# Reshaping a nanobody against Campylobacter Cys-tRNA(Pro)/Cys-tRNA(Cys) deacylase

The surface this nanobody covered on the Campylobacter Cys-tRNA(Pro)/Cys-tRNA(Cys) deacylase spanned several helices, a strand and the C-terminal tail, mixing hydrophobic side chains with charged ones. All structures and binding outcomes here were computed, not measured.

Target sequence: MSHKTNAARFLDELGINYELKSYKVDPERIDAVHIAEDAGLDITQVYKTIVCKADNEFVVACLQGDLSLNLKELAKIAGAKRCELIAIKDLPKITGYIRGGCSPLAMKRKFRTFIDNKALLNDKIYISAGIRGLQIFLSSKDLAKATDALFCDISQA

Starting nanobody: EVQLVESGGGLVQPGGSLRLSCAASGFVSSISLVGWFRQAPGQEREFVALIRWKDGGTDYSDSARGRFTISRDNAKNTVYLQMNSLKPEDTGVYFCAAVVIRGRSSYRGYPYWGQGTQVTVSS

Here is the predicted structure of the unmutated complex.
């Protein structure tokens, strides 16, 4: 029986179908690319969650793990002058999650969430379940519903 | 609302080349990106390449990088996949897909898929 995280319980409450995928944690290699390699997952289905500060507002971006976040485009879509990554040390205080275990689901507060539009070309994507070692596999449209997110063009090579 | 028609598939020997075309029609002004995917028998559909509409940025799978080139002709609303140095493992049905984003609501992103064109690489 898999452990229910806050992110998974959030989906249960919404009646959203998902699967869980566990993987062995390497504390030296906790980014999405290495998670995909270690878990034998297709990197094009593995999505990372990045928290940014868009002027005075925290926002959440979800994009394919090996792509870069287009901060200029995210700022534009969010209606902000500037957008920058938050310091990793601030991640737990803002979201309740640590690096390598940051889920777009069930954060401490509701933040505007933006999902890269490439996600619509996958039936399902992997996101963090909110702890290192566990991924949630669900449809990208269900993720957008659960987070009230916008699909937008925020990735770059 | 958007229709995609693939063409250019066929039988080719290893080391050969093919150019696939994806002609888009309908409400093409709302296209955000176009991509190529492929599916071999008994396999999951896999990503090959994409091109972003706003700036022409491209992305490739590891198996395609260096051998395949995605491009577009805006005057014809057509996206091309030039495939060089073809290998037997490139065999499959190649699908064109477009993501359309309409309005300001996130749930109104829609993928549209073509019917596919067969590529067979065999000696």
């Amino acid at each position: 029986m898999s452990h229910k995280t806050n992110a998974a319980r959030f989906l249960d409450e919404l009646g959203i179908n998902y699967e869980l995928k566990s993987y062995k944690v390497d504390p030296e290699r906790i980014d999405a690319v290495h998670i995909a390699e270690d878990a034998g997952l297709d990197i094009t289905q593995v999505y990372k969650t990045i928290v940014c500060k868009a002027d005075n507002e925290f926002v959440v971006a979800c994009l394919q793990g090996d792509l870069s976040l287009n901060l200029k485009e995210l700022a534009k879509i969010a209606g902000a002058k500037r957008c920058e990554l938050i310091a990793i040390k601030d991640l737990p205080k803002i979201t309740g999650y640590i690096r390598g275990g940051c889920s777009p689901l069930a954060m401490k507060r509701k933040f505007r969430t933006f999902i890269d539009n490439k996600a619509l070309l996958n039936d399902k994507i992997y996101i963090s379940a909110g702890i290192r070692g566990l991924q949630i596999f669900l449809s990208s449209k269900d993720l957008a519903k659960a987070t009230d997110a916008l699909f937008c063009d925020i990735s770059q090579a | 609302e958007v229709q995609l028609v693939e063409s250019g598939g066929g039988l080719v020997q290893p080391g050969g080349s093919l150019r696939l075309s994806c002609a888009a029609s309908g409400f093409v002004s709302s296209i955000s990106l176009v991509g190529w995917f492929r599916q071999a028998p008994g396999q999951e559909r896999e990503f090959v390449a994409l091109i972003r509409w706003k700036d022409g940025g491209t992305d490739y799978s590891d198996s395609a990088r260096g051998r395949f080139t995605i491009s577009r002709d805006n005057a014809k609303n057509t996206v091309y996949l030039q495939m060089n140095s073809l290998k037997p493992e490139d065999t499959g049905v190649y699908f064109c897909a477009a993501v359309v984003i309409r309005g300001r609501s996130s749930y109104r992103g829609y993928p549209y898929w073509g019917q596919g064109t067969q590529v067979t690489v065999s000696s």

Numbering runs sequentially along each chain, without an antibody scheme. Target residues are labelled as such, and all others are the nanobody's. Each step modified the parent sequence, meaning the best design up to then.

## Step 1: arginine in place of Ser106, glutamate in place of Tyr110, alanine in place of Pro111

With these CDR3 changes, the modelled interaction got stronger, and all were kept. The old residues had only grazed the target. Arg106 formed a salt bridge with target Asp148 and lay against target Leu150, Glu110 paired with target Lys141, and Ala111 made little contact. Matching charges probably helped, although no change was tested alone.

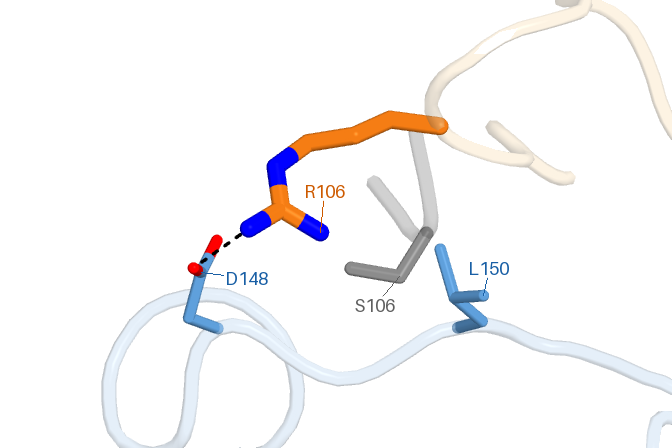
Arginine in place of Ser106 near target Asp148 and Leu150, with the old side chain gray, the new one orange and target residues blue. Throughout, dashed lines are the polar contacts of just the one model drawn; the description keeps to bonds found in a majority of the models.

## Step 2: tyrosine in place of Leu33, valine in place of Ile101, proline in place of Arg106

This variant was predicted to bind much more weakly. In CDR1, Tyr33 gained a hydrogen bond to target Asp153 but gave up target Leu121. In CDR3, Val101 scarcely reached target Phe151, and Pro106 could not keep the salt bridge. The losses apparently outweighed the gains.

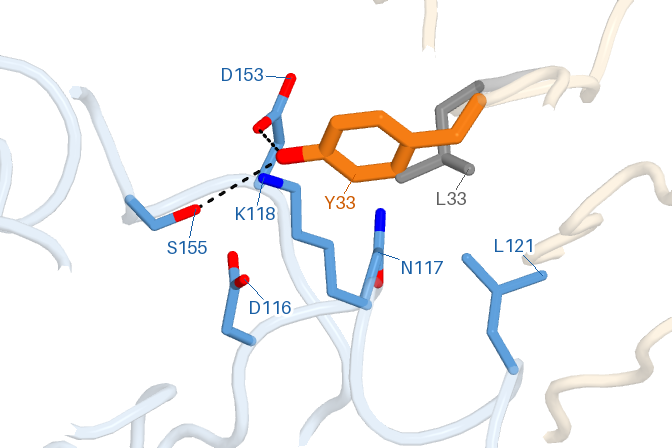
Tyrosine in place of Leu33, with target Asn117, Lys118, Leu121 and Asp153.

## Step 3: phenylalanine in place of Ile101, lysine in place of Arg106, lysine in place of Glu110

Predicted binding diminished sharply, and no reliable complex emerged to show new contacts. Glu110 had paired with target Lys141, so reversing its charge plausibly turned attraction into repulsion. Phe101 may also have crowded target Phe151.

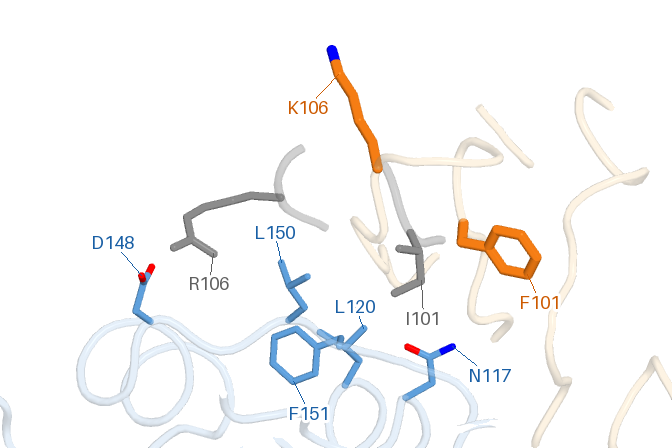
Phenylalanine in place of Ile101 and lysine in place of Arg106, with target Asp148, Leu150 and Phe151.

## Step 4: isoleucine in place of Leu33, alanine in place of Gly109

The pair was predicted to boost binding and entered the parent sequence. Ile33 kept leucine's contacts with target Lys118 and Leu121 while adding target Asn117. In CDR3, where glycine had made only light contact, Ala109 met target Phe151 and hydrogen-bonded through its backbone to target Lys141. These modest adjustments in shape may have improved the fit.

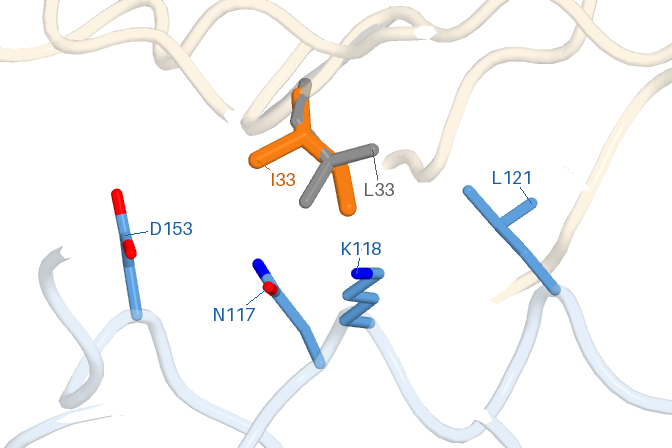
Isoleucine in place of Leu33, with target Asn117, Lys118 and Leu121.

## Step 5: glycine in place of Ser30, valine in place of Ile101, glutamine in place of Ala109

The modelled interaction got far weaker. Gln109 hydrogen-bonded to target Asn117 but lost alanine's contacts, and Val101 no longer reached the target. In CDR2, Arg52 lost its bond to the backbone of target Ser155, suggesting a wider disturbance. CDR1 position 30 had no lasting contact either way.

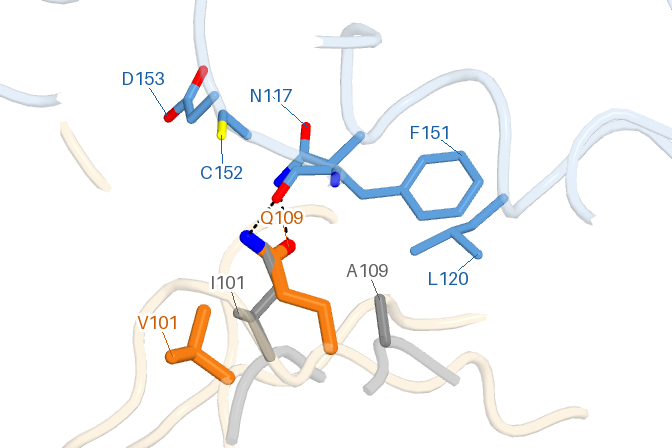
Glutamine in place of Ala109 and valine in place of Ile101, with target Asn117 and Phe151.

## Step 6: isoleucine in place of Ser32, arginine in place of Ser105, tyrosine in place of Arg106

Much weaker binding was predicted, with no dependable placement of the nanobody. Isoleucine lacks the hydroxyl of CDR1 Ser32, which had hydrogen-bonded to target Asn117, and tyrosine lacks the charge that had paired with target Asp148. Either loss could have mattered. Ser105 had made no stable contact.

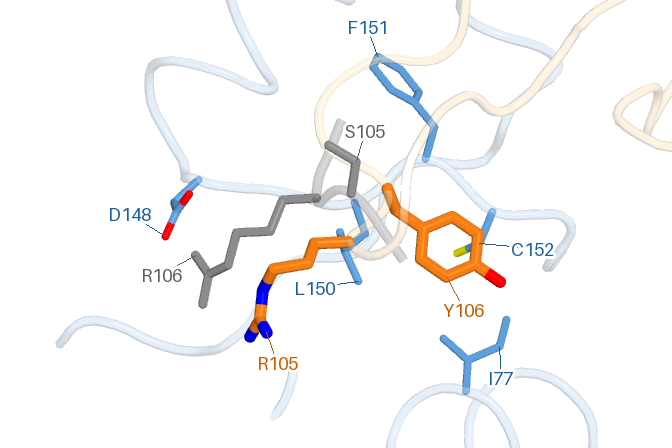
Tyrosine in place of Arg106 and arginine in place of Ser105, with target Ile77, Asp148 and Leu150.

## Step 7: serine in place of Asp55, valine in place of Ile101, tyrosine in place of Ala109

These changes were predicted to diminish binding greatly, and the bound arrangement was uncertain. Asp55 in CDR2 had no regular target partner, while Ile101 had touched target Asn117. Tyrosine may have been too bulky where alanine had sat against target Phe151.

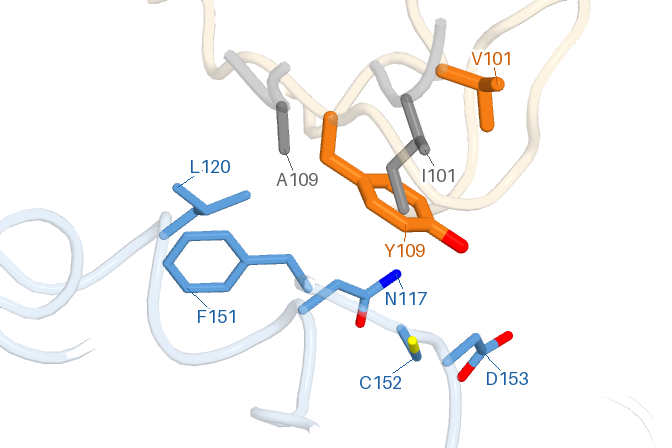
Tyrosine in place of Ala109 and valine in place of Ile101, with target Asn117, Leu120 and Phe151.

## Step 8: phenylalanine in place of Arg52, histidine in place of Lys54, phenylalanine in place of Ala109

The modelled interaction weakened severely, leaving no trustworthy structure. Arg52 and Lys54 in CDR2 had formed salt bridges with target Asp153 and Glu73, respectively. Removing positive charge opposite these acids was probably costly, though the large ring at 109 could share the blame.

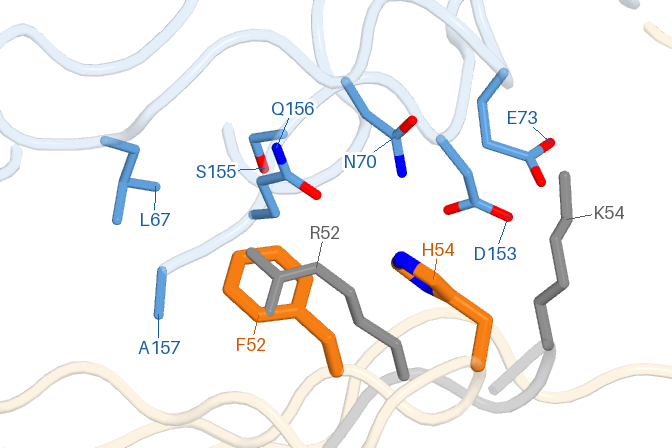
Phenylalanine in place of Arg52 and histidine in place of Lys54, with target Glu73, Asp153 and Ser155.

## Step 9: asparagine in place of Arg52, tyrosine in place of Val99, leucine in place of Arg106

This combination was predicted to bind far more weakly, and its contacts could not be assigned. Neutral side chains replaced the arginines paired with target Asp153 and Asp148. In CDR3, tyrosine may also have overfilled valine's place against target Asn117, Leu120 and Leu121.

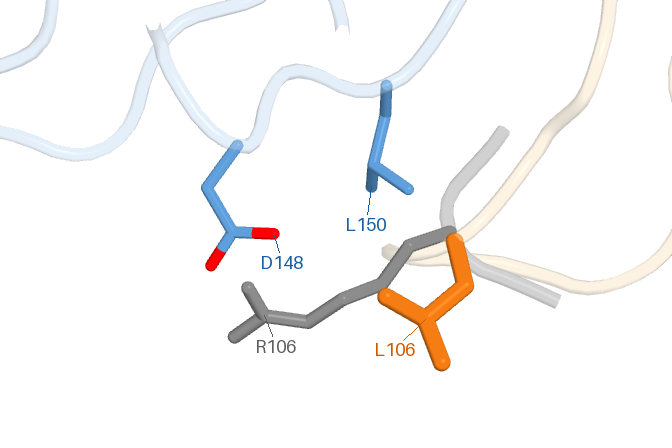
Leucine in place of Arg106, with target Asp148 and Leu150.

## Step 10: glycine in place of Ser30, valine in place of Ile101, serine in place of Arg102

The variant was predicted to bind more tightly and became the parent sequence. The changed residues' own contacts did not explain this: positions 30 and 102 had no lasting ones, and Val101 merely brushed target Asn117.

Elsewhere, Tyr107 gained contact with target Ala144 and a backbone-to-backbone hydrogen bond with target Phe151. Arg108 settled against target Leu150, while Ala109 eased away from target Phe151. CDR3 seemingly found a better seat. Gly30 and Val101 had also appeared in step 5, which casts suspicion on Gln109 there, unless Ser102 compensated here.

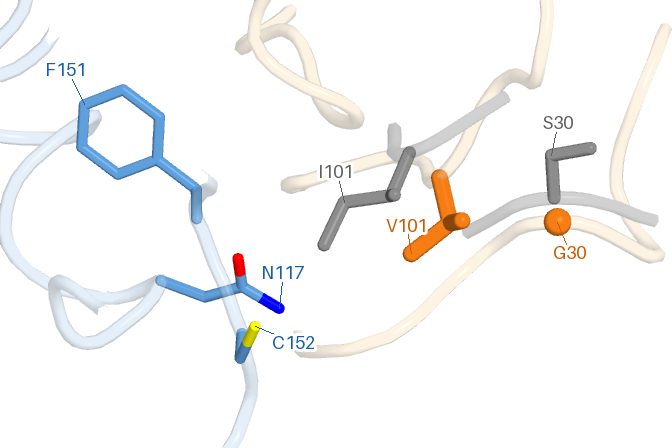
Valine in place of Ile101 and glycine in place of Ser30, with target Asn117, Phe151 and Cys152.

## Step 11: threonine in place of Ser32, valine in place of Leu50, leucine in place of Tyr107

Computed binding fell steeply. Val50 in CDR2 still met target Lys118, but Thr32 lost the hydrogen bond to target Asn117. Leu107 made only glancing contacts, whereas tyrosine had rested against target Lys141, Ala144 and Phe151. Arg108's contacts and Glu110's salt bridge also disappeared, suggesting that CDR3 had shifted.

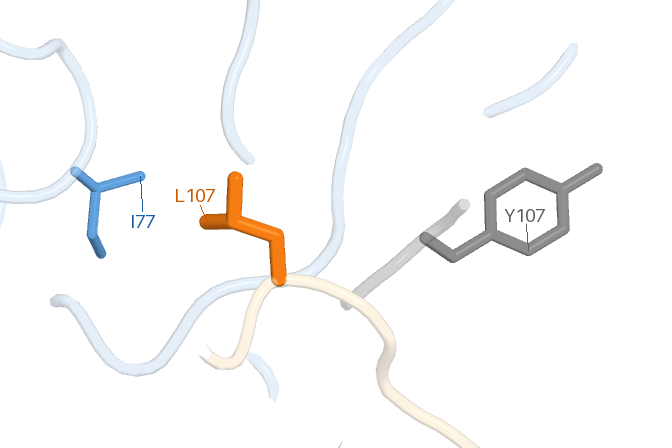
Leucine in place of Tyr107, with target Ile77.

## Step 12: leucine in place of Val99, tryptophan in place of Tyr107

Enlarging both residues made the modelled interaction much weaker, with no convincing bound geometry. Val99 had nestled against target Leu120 and Leu121, and Tyr107 against target Ala144 and Phe151. Either site may have lacked room for more bulk.

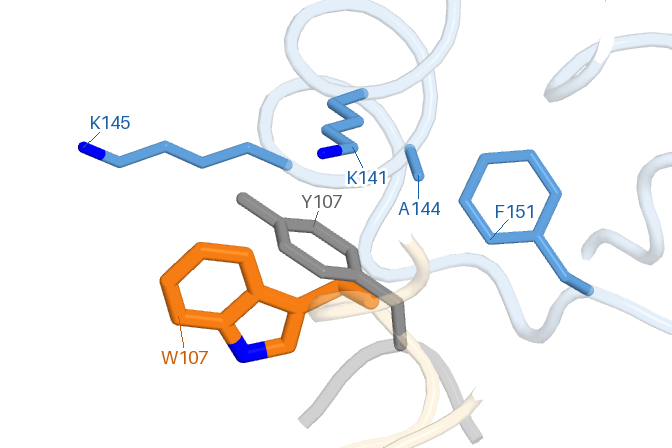
Tryptophan in place of Tyr107, with target Lys141, Ala144, Lys145 and Phe151.

## Step 13: tyrosine in place of Leu50, phenylalanine in place of Tyr107, lysine in place of Ala109

The prediction was for far weaker binding, and the new contacts remained unresolved. Tyr50 might have crowded target Lys118, while Lys109 brought length and charge near the hydrophobic target Leu120 and Phe151. The cost of removing Tyr107's hydroxyl could not be separated from these effects.

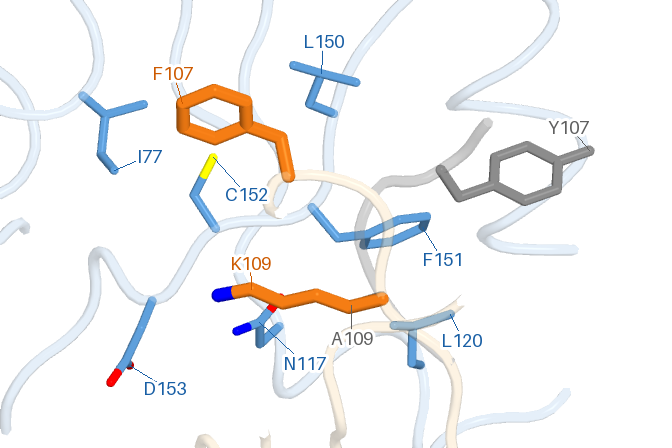
Phenylalanine in place of Tyr107 and lysine in place of Ala109, with target Leu120, Leu150 and Phe151.

## Step 14: lysine in place of Ser32, serine in place of Val99, tyrosine in place of Ala109

Together these were predicted to diminish binding drastically, and the complex could not be modelled reliably. Lysine probably disrupted Ser32's bond to target Asn117, and polar Ser99 would poorly cover target Leu120 and Leu121. Position 109 again received a large side chain.

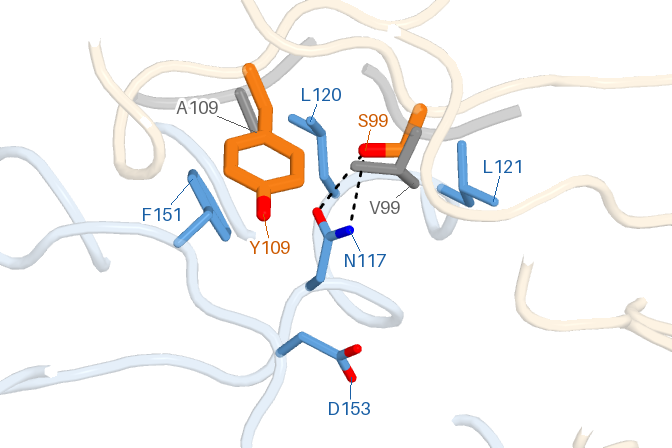
Tyrosine in place of Ala109 and serine in place of Val99, with target Asn117, Leu120 and Leu121.

## Step 15: leucine in place of Ile33, serine in place of Arg106, isoleucine in place of Tyr107

The modelled interaction got much weaker. Leu33 added contact with target Leu121, and Arg106 had been only loosely engaged in this parent, so position 107 was the likelier cause. Ile107 moved to target Ile77, Leu150 and Cys152, and both it and Arg108 lacked the parent's hydrogen bonds to target Phe151.

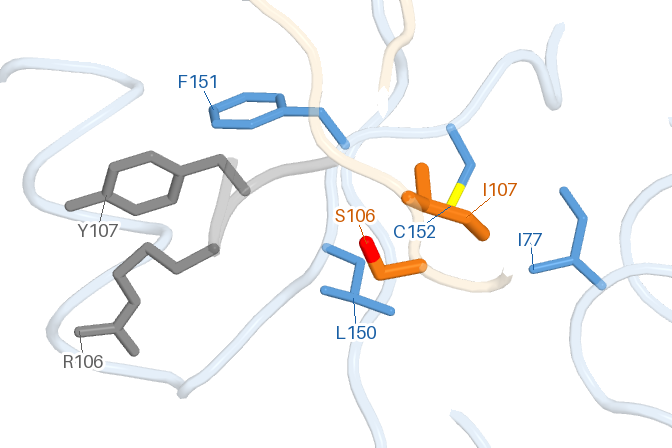
Isoleucine in place of Tyr107 and serine in place of Arg106, with target Ile77, Leu150 and Cys152.

## Step 16: threonine in place of Ile33, tryptophan in place of Tyr107, phenylalanine in place of Ala109

This design was predicted to bind far more weakly. Trp107 lay against target Ile77 and Cys152, away from tyrosine's site, and Phe109 against target Asn117, Phe151 and Cys152. Thr33 lost target Asn117, and Arg52 its salt bridge with target Asp153. The new aromatic contacts apparently came at the expense of existing anchors.

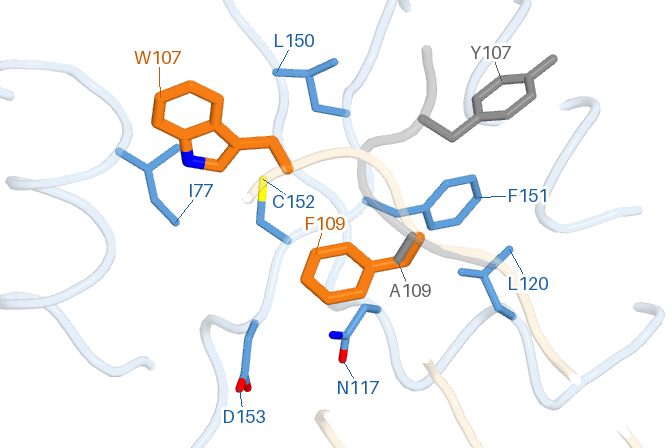
Tryptophan in place of Tyr107 and phenylalanine in place of Ala109, with target Ile77, Phe151 and Cys152.

## Step 17: isoleucine in place of Val101, arginine in place of Tyr107, glycine in place of Ala109

Predicted binding diminished greatly. Ile101 regained target Asn117 and Gly109 made only faint contacts, but Arg107 exchanged tyrosine's partners for target Leu150. Arg108 lost its hold on the target strand, and Ala111 left target Leu120. Tyrosine may have been keeping its neighbours in position.

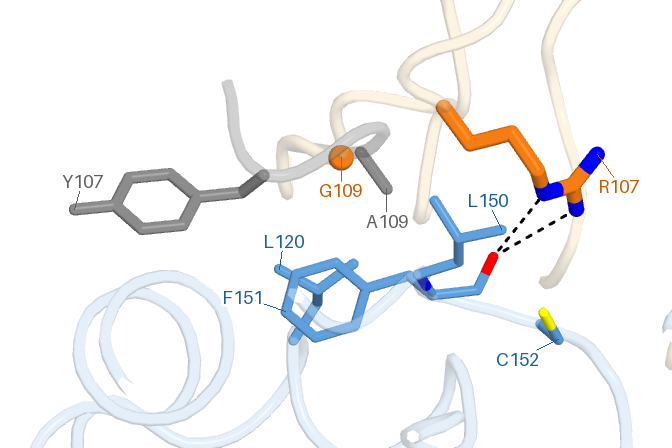
Arginine in place of Tyr107 and glycine in place of Ala109, with target Leu120, Leu150 and Phe151.

## The resulting design and the target's preferences

The best design came from step 10 and was predicted to bind far more tightly than the starting nanobody. It carried Gly30, Ile33, Val101, Ser102, Arg106, Ala109, Glu110 and Ala111.

Final sequence: EVQLVESGGGLVQPGGSLRLSCAASGFVSGISIVGWFRQAPGQEREFVALIRWKDGGTDYSDSARGRFTISRDNAKNTVYLQMNSLKPEDTGVYFCAAVVVSGRSRYRAEAYWGQGTQVTVSS

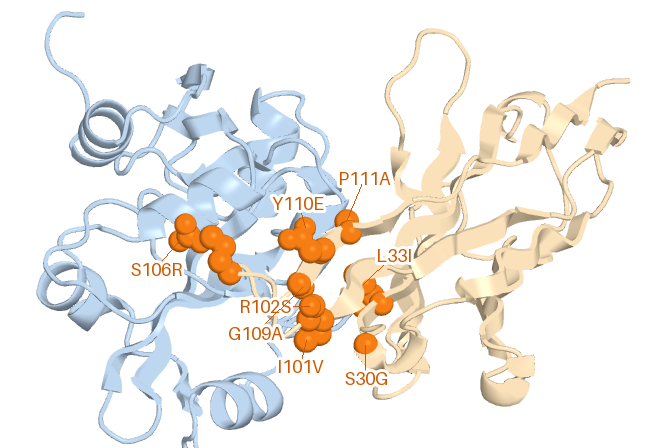
The whole final complex, with the target pale blue, the nanobody pale orange and side chains that differ from the start as orange spheres.

The predictions favored compact hydrophobic residues (Ile33, Leu50, Val99 and Ala111) over the target helix bearing Asn117, Lys118, Leu120 and Leu121. Framework Phe37, Phe47 and Trp113 supported them, and small, polar Ser32 bonded to target Asn117. Around this centre, charges were complementary: Arg52 with target Asp153, Lys54 with target Glu73, Asp59 with target Lys118 and Glu110 with target Lys141. At the target strand, the favored arrangement had Tyr107 and Arg108 hydrogen-bonded to the backbone of target Phe151.

The predictions argued against replacing Tyr107, exceeding alanine's size at 109, altering Ser32 or Val99, or removing the paired charges. Because the changes always came in combinations, each of these warnings is an inference from the overall pattern.